# Nanobody replacements at the surface of a LuxR family regulator

The target is a regulatory LuxR family protein from Actinomycetes.

Target sequence: MAYALEESLAPTPPPPANEATAPLTRRERQVADLVARGMTNNEIAAELTISRRTAEGHVEHILTKLGFTSRAQIAAWAARHHEPEARNGSLSAP

Starting nanobody, numbered sequentially: QVKLEESGGGSVQAGGSLRLSCAASGHIYNILPMGWFRQVPGKEREGVARIYTAYGNTWYADSVRDRFTISQDNAKNTVYLQMNSLKLEDTAIYYCTLDQEDEDDPDDFVRVWGQGTQVTVSS

All structures and outcomes here are computational predictions, not laboratory measurements.

## CDR2 and the contacts with target His61

Design 1 makes the replacements Tyr52Lys/Tyr55Thr in the starting nanobody, the initial template. In CDR2, Tyr52 lies against target His61, Thr64 and Lys65, and Tyr55 against target Ala22 and Pro23. Predicted affinity is far lower, and no reliable pose emerges. Losing two aromatic rings probably weakens packing, and target Lys65 may repel the new lysine.

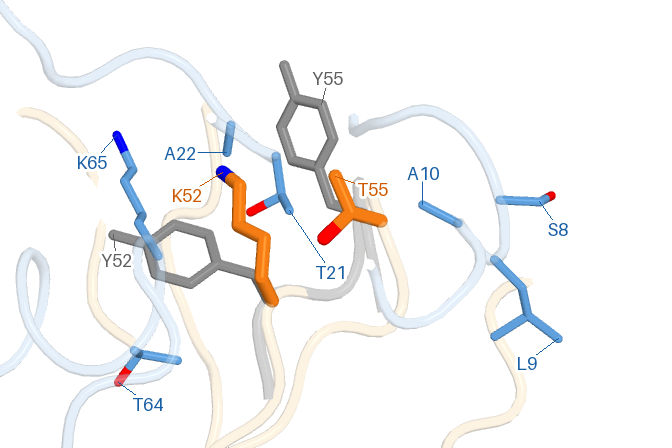
Tyr52Lys/Tyr55Thr on the template pose near target Ala22, Thr64 and Lys65, with old side chains gray, new ones orange and target residues blue. The close-ups each come from a single predicted structure, whose polar contacts are dashed; a bond that most other predictions lack is treated as absent in the text.

Design 2 carries Asp99Leu/Asp107Glu in CDR3, where Asp99 hydrogen-bonds to target His61 and Asp107 touches target Arg27. The calculation strongly disfavors it and leaves the binding mode uncertain. Leucine's inability to accept the hydrogen bond is a plausible cause.

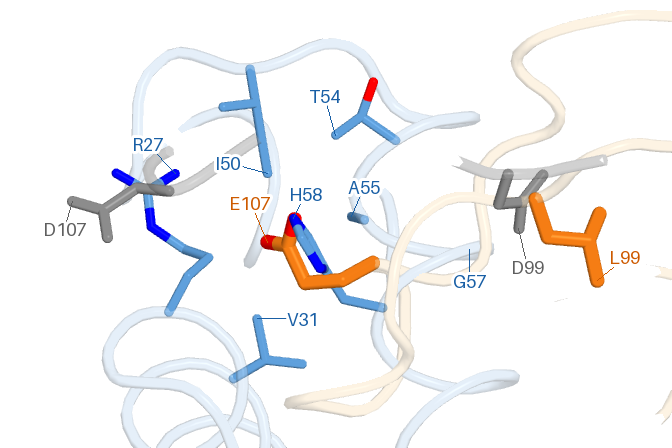
Asp99Leu/Asp107Glu on the template pose near target Arg27, Gly57 and His58.

Design 3, Thr53Pro/Ala54Lys, alters two CDR2 residues without stable target contacts. Predicted affinity is essentially unchanged, and the template is kept. Neither new residue engages the target, which may explain the tolerance, although binder Tyr52 loses contact with target Thr64.

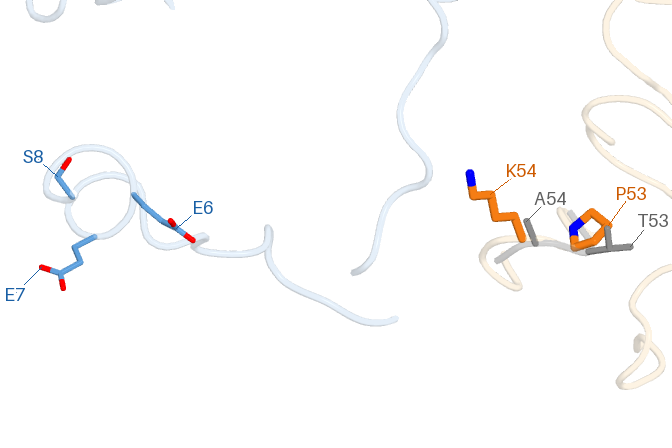
Thr53Pro/Ala54Lys with target Glu6, Glu7 and Ser8.

Design 4, Leu32Ile/Asp99Glu, changes a CDR1 residue and a CDR3 residue that both touch target His61. The result is a large predicted loss, with no dependable pose. Both replacements conserve chemistry, suggesting that side-chain length or branching matters around this histidine.

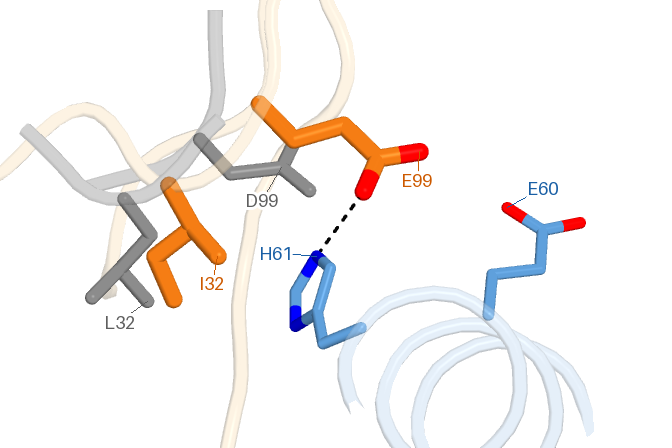
Leu32Ile/Asp99Glu with target Glu60 and His61.

## CDR1 and the flanks of the site

Design 5 introduces Ile31Pro/Thr58Trp. Ile31 in CDR1 has no lasting target contact, and Thr58 in CDR2 only grazes target Thr64. This design is predicted to bind far better and becomes the template. Trp58 rests on target Pro16 and Asn18, while Pro31 remains unengaged. In the shifted pose, binder Pro33 reaches target Thr64, binder Tyr52 trades that threonine for target Ala22, and binder Asn57 hydrogen-bonds to the backbone of target Ala20. The broad indole may suit the proline-rich target segment, but Pro31 could also contribute by stiffening CDR1.

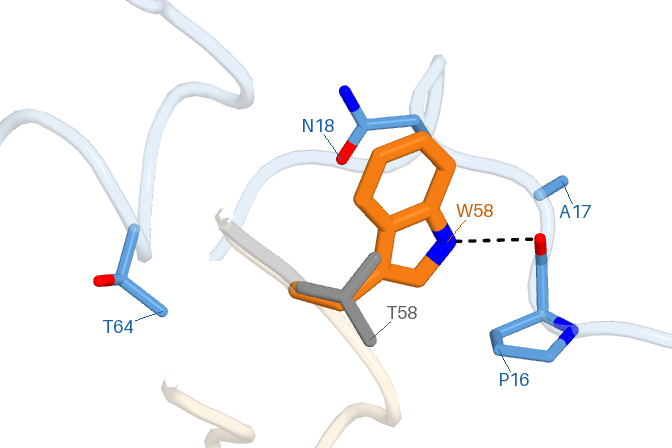
Thr58Trp near target Pro16, Asn18 and Thr64, with the old binder laid onto the new pose.

Design 6 is Leu32Phe/Asp108Asn. Leu32 contacts target His61, and Asp108 in CDR3 brushes target Thr54 and His58. The pair is expected to hurt considerably. Phe32 finds no stable partner, Asn108 makes only glancing contacts, and the shifted binder loses packing through Pro33, Tyr52 and Asn57. The ring may not fit the leucine's space, and removing a negative charge near target Arg27 may add to the cost.

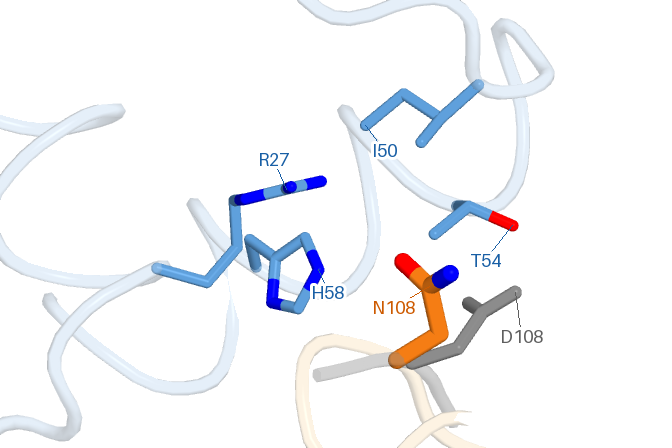
Asp108Asn with target Arg27, Ile50, Thr54 and His58.

## Target Glu60 and the CDR2 strands

Design 7, Asp108Asn/Arg111His, alters the same lightly engaged aspartate and a CDR3 arginine that forms a salt bridge with target Glu60. Predicted affinity falls steeply, and the pose is unresolved. Histidine, shorter and mostly neutral, is unlikely to sustain the bridge, although its effect is not isolated.

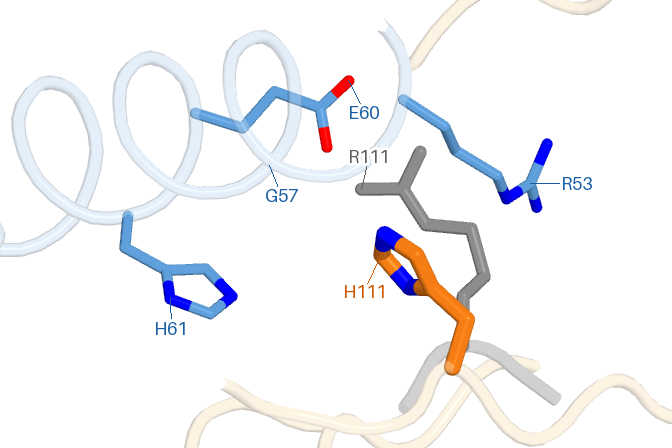
Arg111His with target Arg53, Glu60 and His61.

Design 8 places Arg50Ala/Gly56Ala in CDR2. Arg50 lies along target Glu60 and hydrogen-bonds to its backbone and to target Thr64, whereas Gly56 has no regular partner. The design is heavily disfavored by the calculation, with no reliable placement. Alanine cannot supply the arginine's bonds, and replacing glycine may strain the turn.

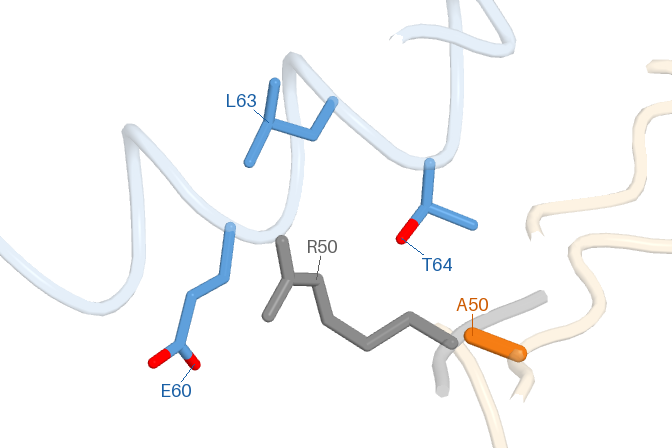
Arg50Ala with target Glu60, Leu63 and Thr64.

Design 9 carries Tyr29Asp/Trp58Ile. Tyr29 in CDR1 makes no persistent contact, while Trp58 covers target Pro16 and Asn18. A large predicted loss follows. Ile58 merely skims target Thr64, and the pose moves, bringing binder Tyr52 and Asn57 onto that threonine while binder Leu32 and Pro33 lose contacts. The missing indole or a disturbed CDR1 could be responsible.

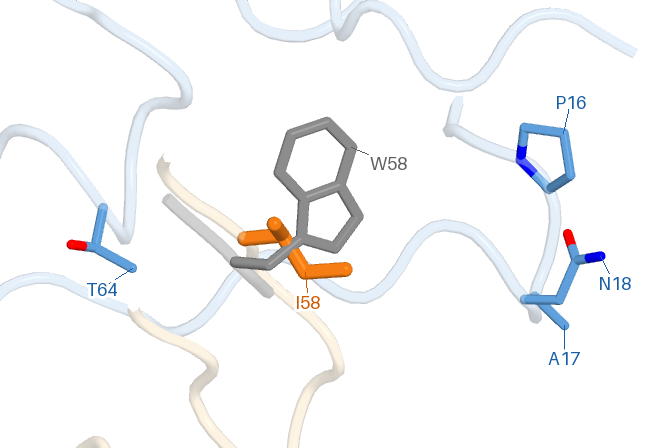
Trp58Ile with target Pro16, Asn18 and Thr64.

Design 10, Arg50Gln/Asn57Asp, changes the arginine at target Glu60 and Thr64 and the asparagine bonded to the backbone of target Ala20 and Lys65. It is predicted to bind much worse, without a settled pose. Both replacements make the binder more negative, probably a poor match for target Glu60, and aspartate cannot donate hydrogen bonds to backbone carbonyls.

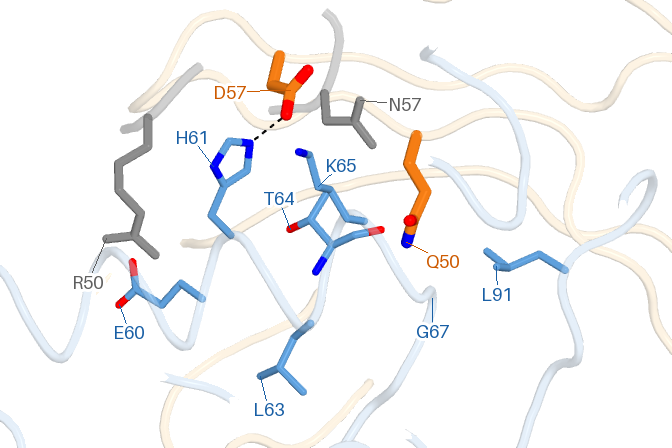
Arg50Gln/Asn57Asp with target Glu60, Thr64 and Lys65.

## The target helix from Thr54 to Lys65

Design 11 combines Pro33Glu/Asn57Leu. Pro33 sits on target His61 and Thr64, and Asn57 holds the target backbone at Ala20 and Lys65. Predicted affinity is much lower. Glu33 keeps the proline's partners and adds a hydrogen bond to target Thr64, while Leu57 touches target Ala20, Thr21, Ala22 and Lys65. These contacts may not repay the lost backbone bonds, and the shifted pose puts binder Arg111 near the like-charged target Arg53.

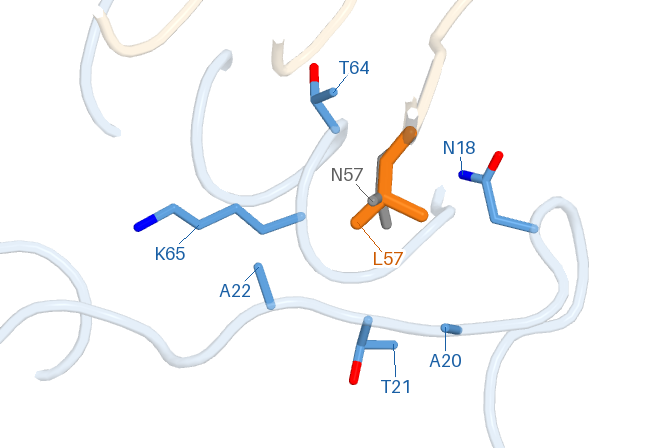
Asn57Leu near target Ala20, Thr21, Ala22 and Lys65, with the old binder laid onto the new pose.

Design 12, Pro33Lys/Asp108Ser, replaces the proline on target His61 and Thr64 and the aspartate near target Thr54 and His58. The calculation disfavors it sharply and yields no trustworthy pose. Lysine may be poorly accommodated so near target Lys65, though the serine could share the blame.

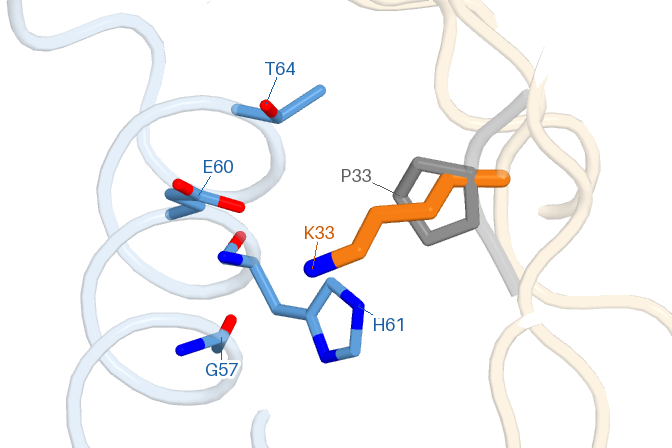
Pro33Lys on the template pose near target Glu60, His61 and Thr64.

Design 13 is Trp58His/Phe109Thr. Trp58 contacts target Pro16 and Asn18, and Phe109 in CDR3 spans target Thr54, Gly57, His58 and His61. The predicted loss is large and the pose indeterminate. A glycine leaves room on a helix for a flat ring, and threonine is probably too small to fill it.

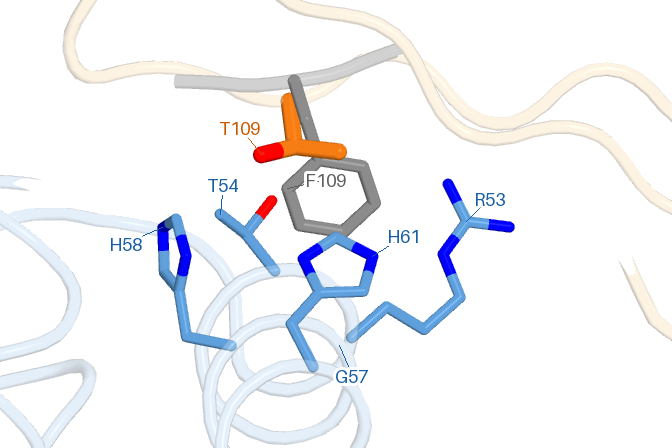
Phe109Thr on the template pose near target Thr54, Gly57, His58 and His61.

Design 14, Leu32Tyr/Arg50Thr, alters the leucine on target His61 and the arginine bridging target Glu60 and Thr64. These replacements are expected to hurt greatly, and no clear pose results. Threonine likely lacks the necessary reach and charge, while tyrosine may crowd CDR1.

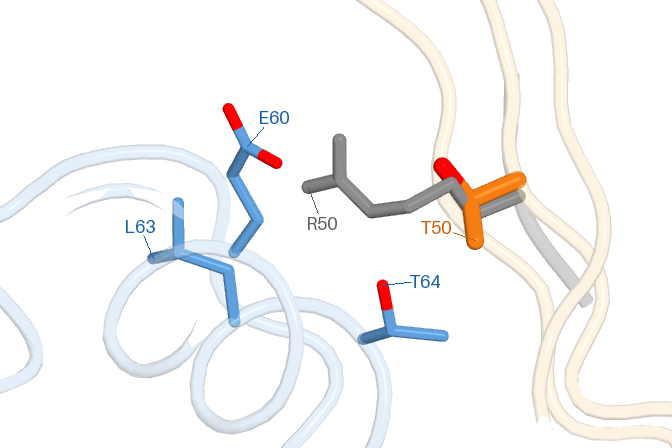
Arg50Thr with target Glu60, Leu63 and Thr64.

Design 15 introduces Tyr52Gln/Asp99Tyr, where Tyr52 touches target Ala22 and Lys65 and Asp99 bonds to target His61. Predicted affinity drops far below the template's, with no credible pose. Glutamine offers less packing surface, and tyrosine may be too bulky beside the histidine.

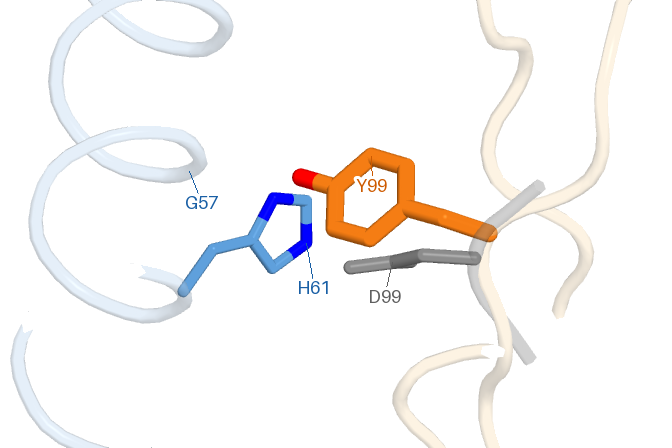
Asp99Tyr on the template pose near target Gly57 and His61.

## Target Thr64 and the interface rim

Design 16, Arg50Asn/Tyr55Leu, replaces the arginine at target Glu60 and Thr64 and the tyrosine on target Ala22 and Pro23. It is predicted to bind far worse. In a shifted pose, Asn50 bonds to target Thr64 but misses Glu60, Leu55 disengages, and binder Tyr52 and Asn57 release target Ala22 and Ala20. Retaining the threonine bond is apparently insufficient.

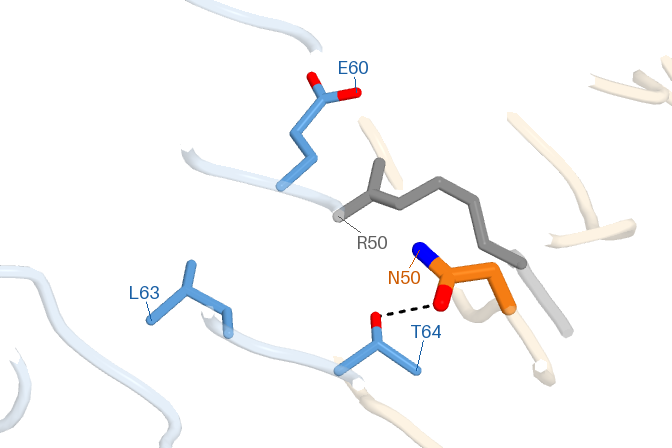
Arg50Asn with target Glu60, Leu63 and Thr64.

Design 17, Trp58Tyr/Asp99Pro, changes the ring on target Pro16 and Asn18 and the aspartate at target His61. The outcome is a large predicted loss with no well-defined pose. Proline cannot keep the aspartate's hydrogen bond and may distort CDR3; the tyrosine's share is unknown.

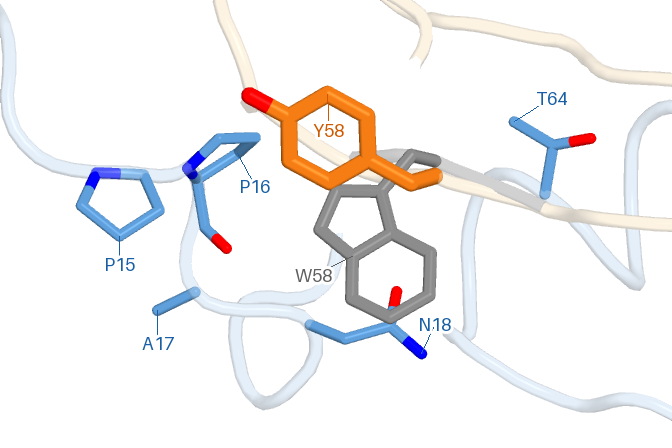
Trp58Tyr on the template pose near target Pro16, Asn18 and Thr64.

Design 18 carries Pro33Phe/Trp58Ile. Pro33 touches target His61 and Thr64, and Trp58 target Pro16 and Asn18. The calculation favors this design, which becomes the template. Phe33 extends across target His61, Thr64 and Lys65, while Ile58 only grazes Thr64. As the pose shifts, binder Asn57 gains packing against target Thr64 and binder Leu32 leaves target His61. A large uncharged ring plausibly covers this helix face better than proline. Trp58Ile also appears in the disfavored design 9, so the accompanying replacement evidently matters.

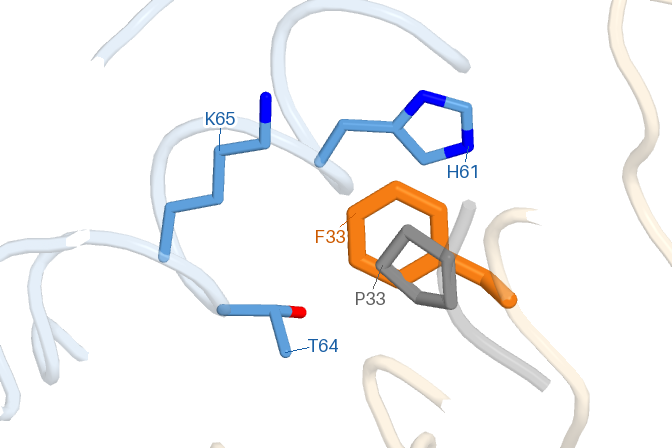
Pro33Phe with target His61, Thr64 and Lys65.

Design 19 is Tyr55Met/Asp107Glu. In this template Tyr55 contacts target Ala22, and Asp107 target Arg27. Predicted affinity is higher, and both replacements are kept. Met55 preserves the alanine contact, while Glu107 lies against target Arg26 and hydrogen-bonds to the backbone of target Arg27. The longer acid may reach this basic patch more easily, although the flexible methionine could also contribute.

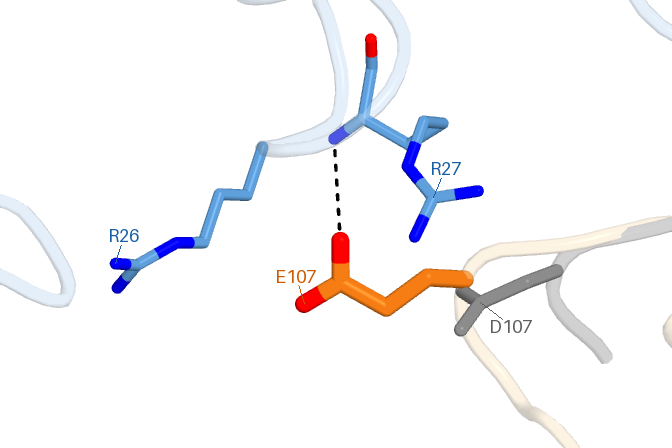
Asp107Glu with target Arg26 and Arg27.

## The whole interface

Design 19 is the best overall and is predicted to bind far better than the starting nanobody, with a confidently modelled interface. It carries Ile31Pro/Pro33Phe/Tyr55Met/Thr58Ile/Asp107Glu.

Final sequence: QVKLEESGGGSVQAGGSLRLSCAASGHIYNPLFMGWFRQVPGKEREGVARIYTAMGNIWYADSVRDRFTISQDNAKNTVYLQMNSLKLEDTAIYYCTLDQEDEDDPEDFVRVWGQGTQVTVSS

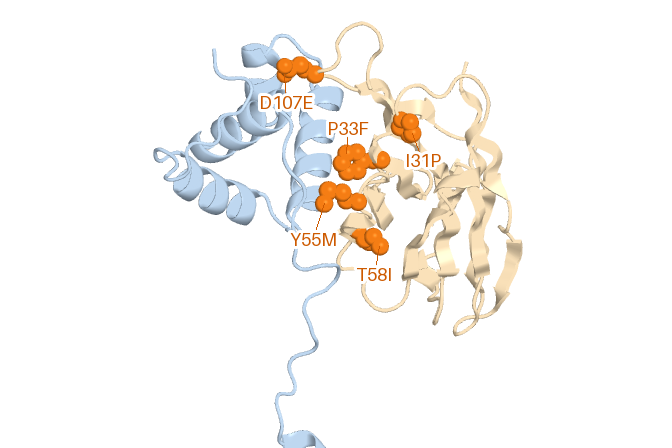
The final complex, with the target pale blue, the binder pale orange and side chains that differ from the start as orange spheres.

The predictions favor a binder that covers the target helix from Thr54 to Lys65 with aromatic rings, supplied by Phe33, Tyr52, Trp59 and Phe109. Polar partners surround them: binder Arg50 and Arg111 pair with target Glu60, binder Asp99 bonds to target His61, and binder Asn57 holds the target backbone at Ala20 and Lys65. At the rim, the favored design sets its acidic Glu107 and Asp108 against target Arg26, Arg27 and His58, and its hydrophobic Met55 on target Ala22. Tryptophan at binder position 58 is dispensable when Phe33 is present.

The predictions disfavor designs that replace binder Arg50, Asp99 or Leu32, even conservatively in the latter two cases, as well as those that put a charge at position 33, neutralize Asp108, or give up Tyr52, Asn57, Phe109 or Arg111. Because every design changes two residues, these preferences for single positions remain inferences.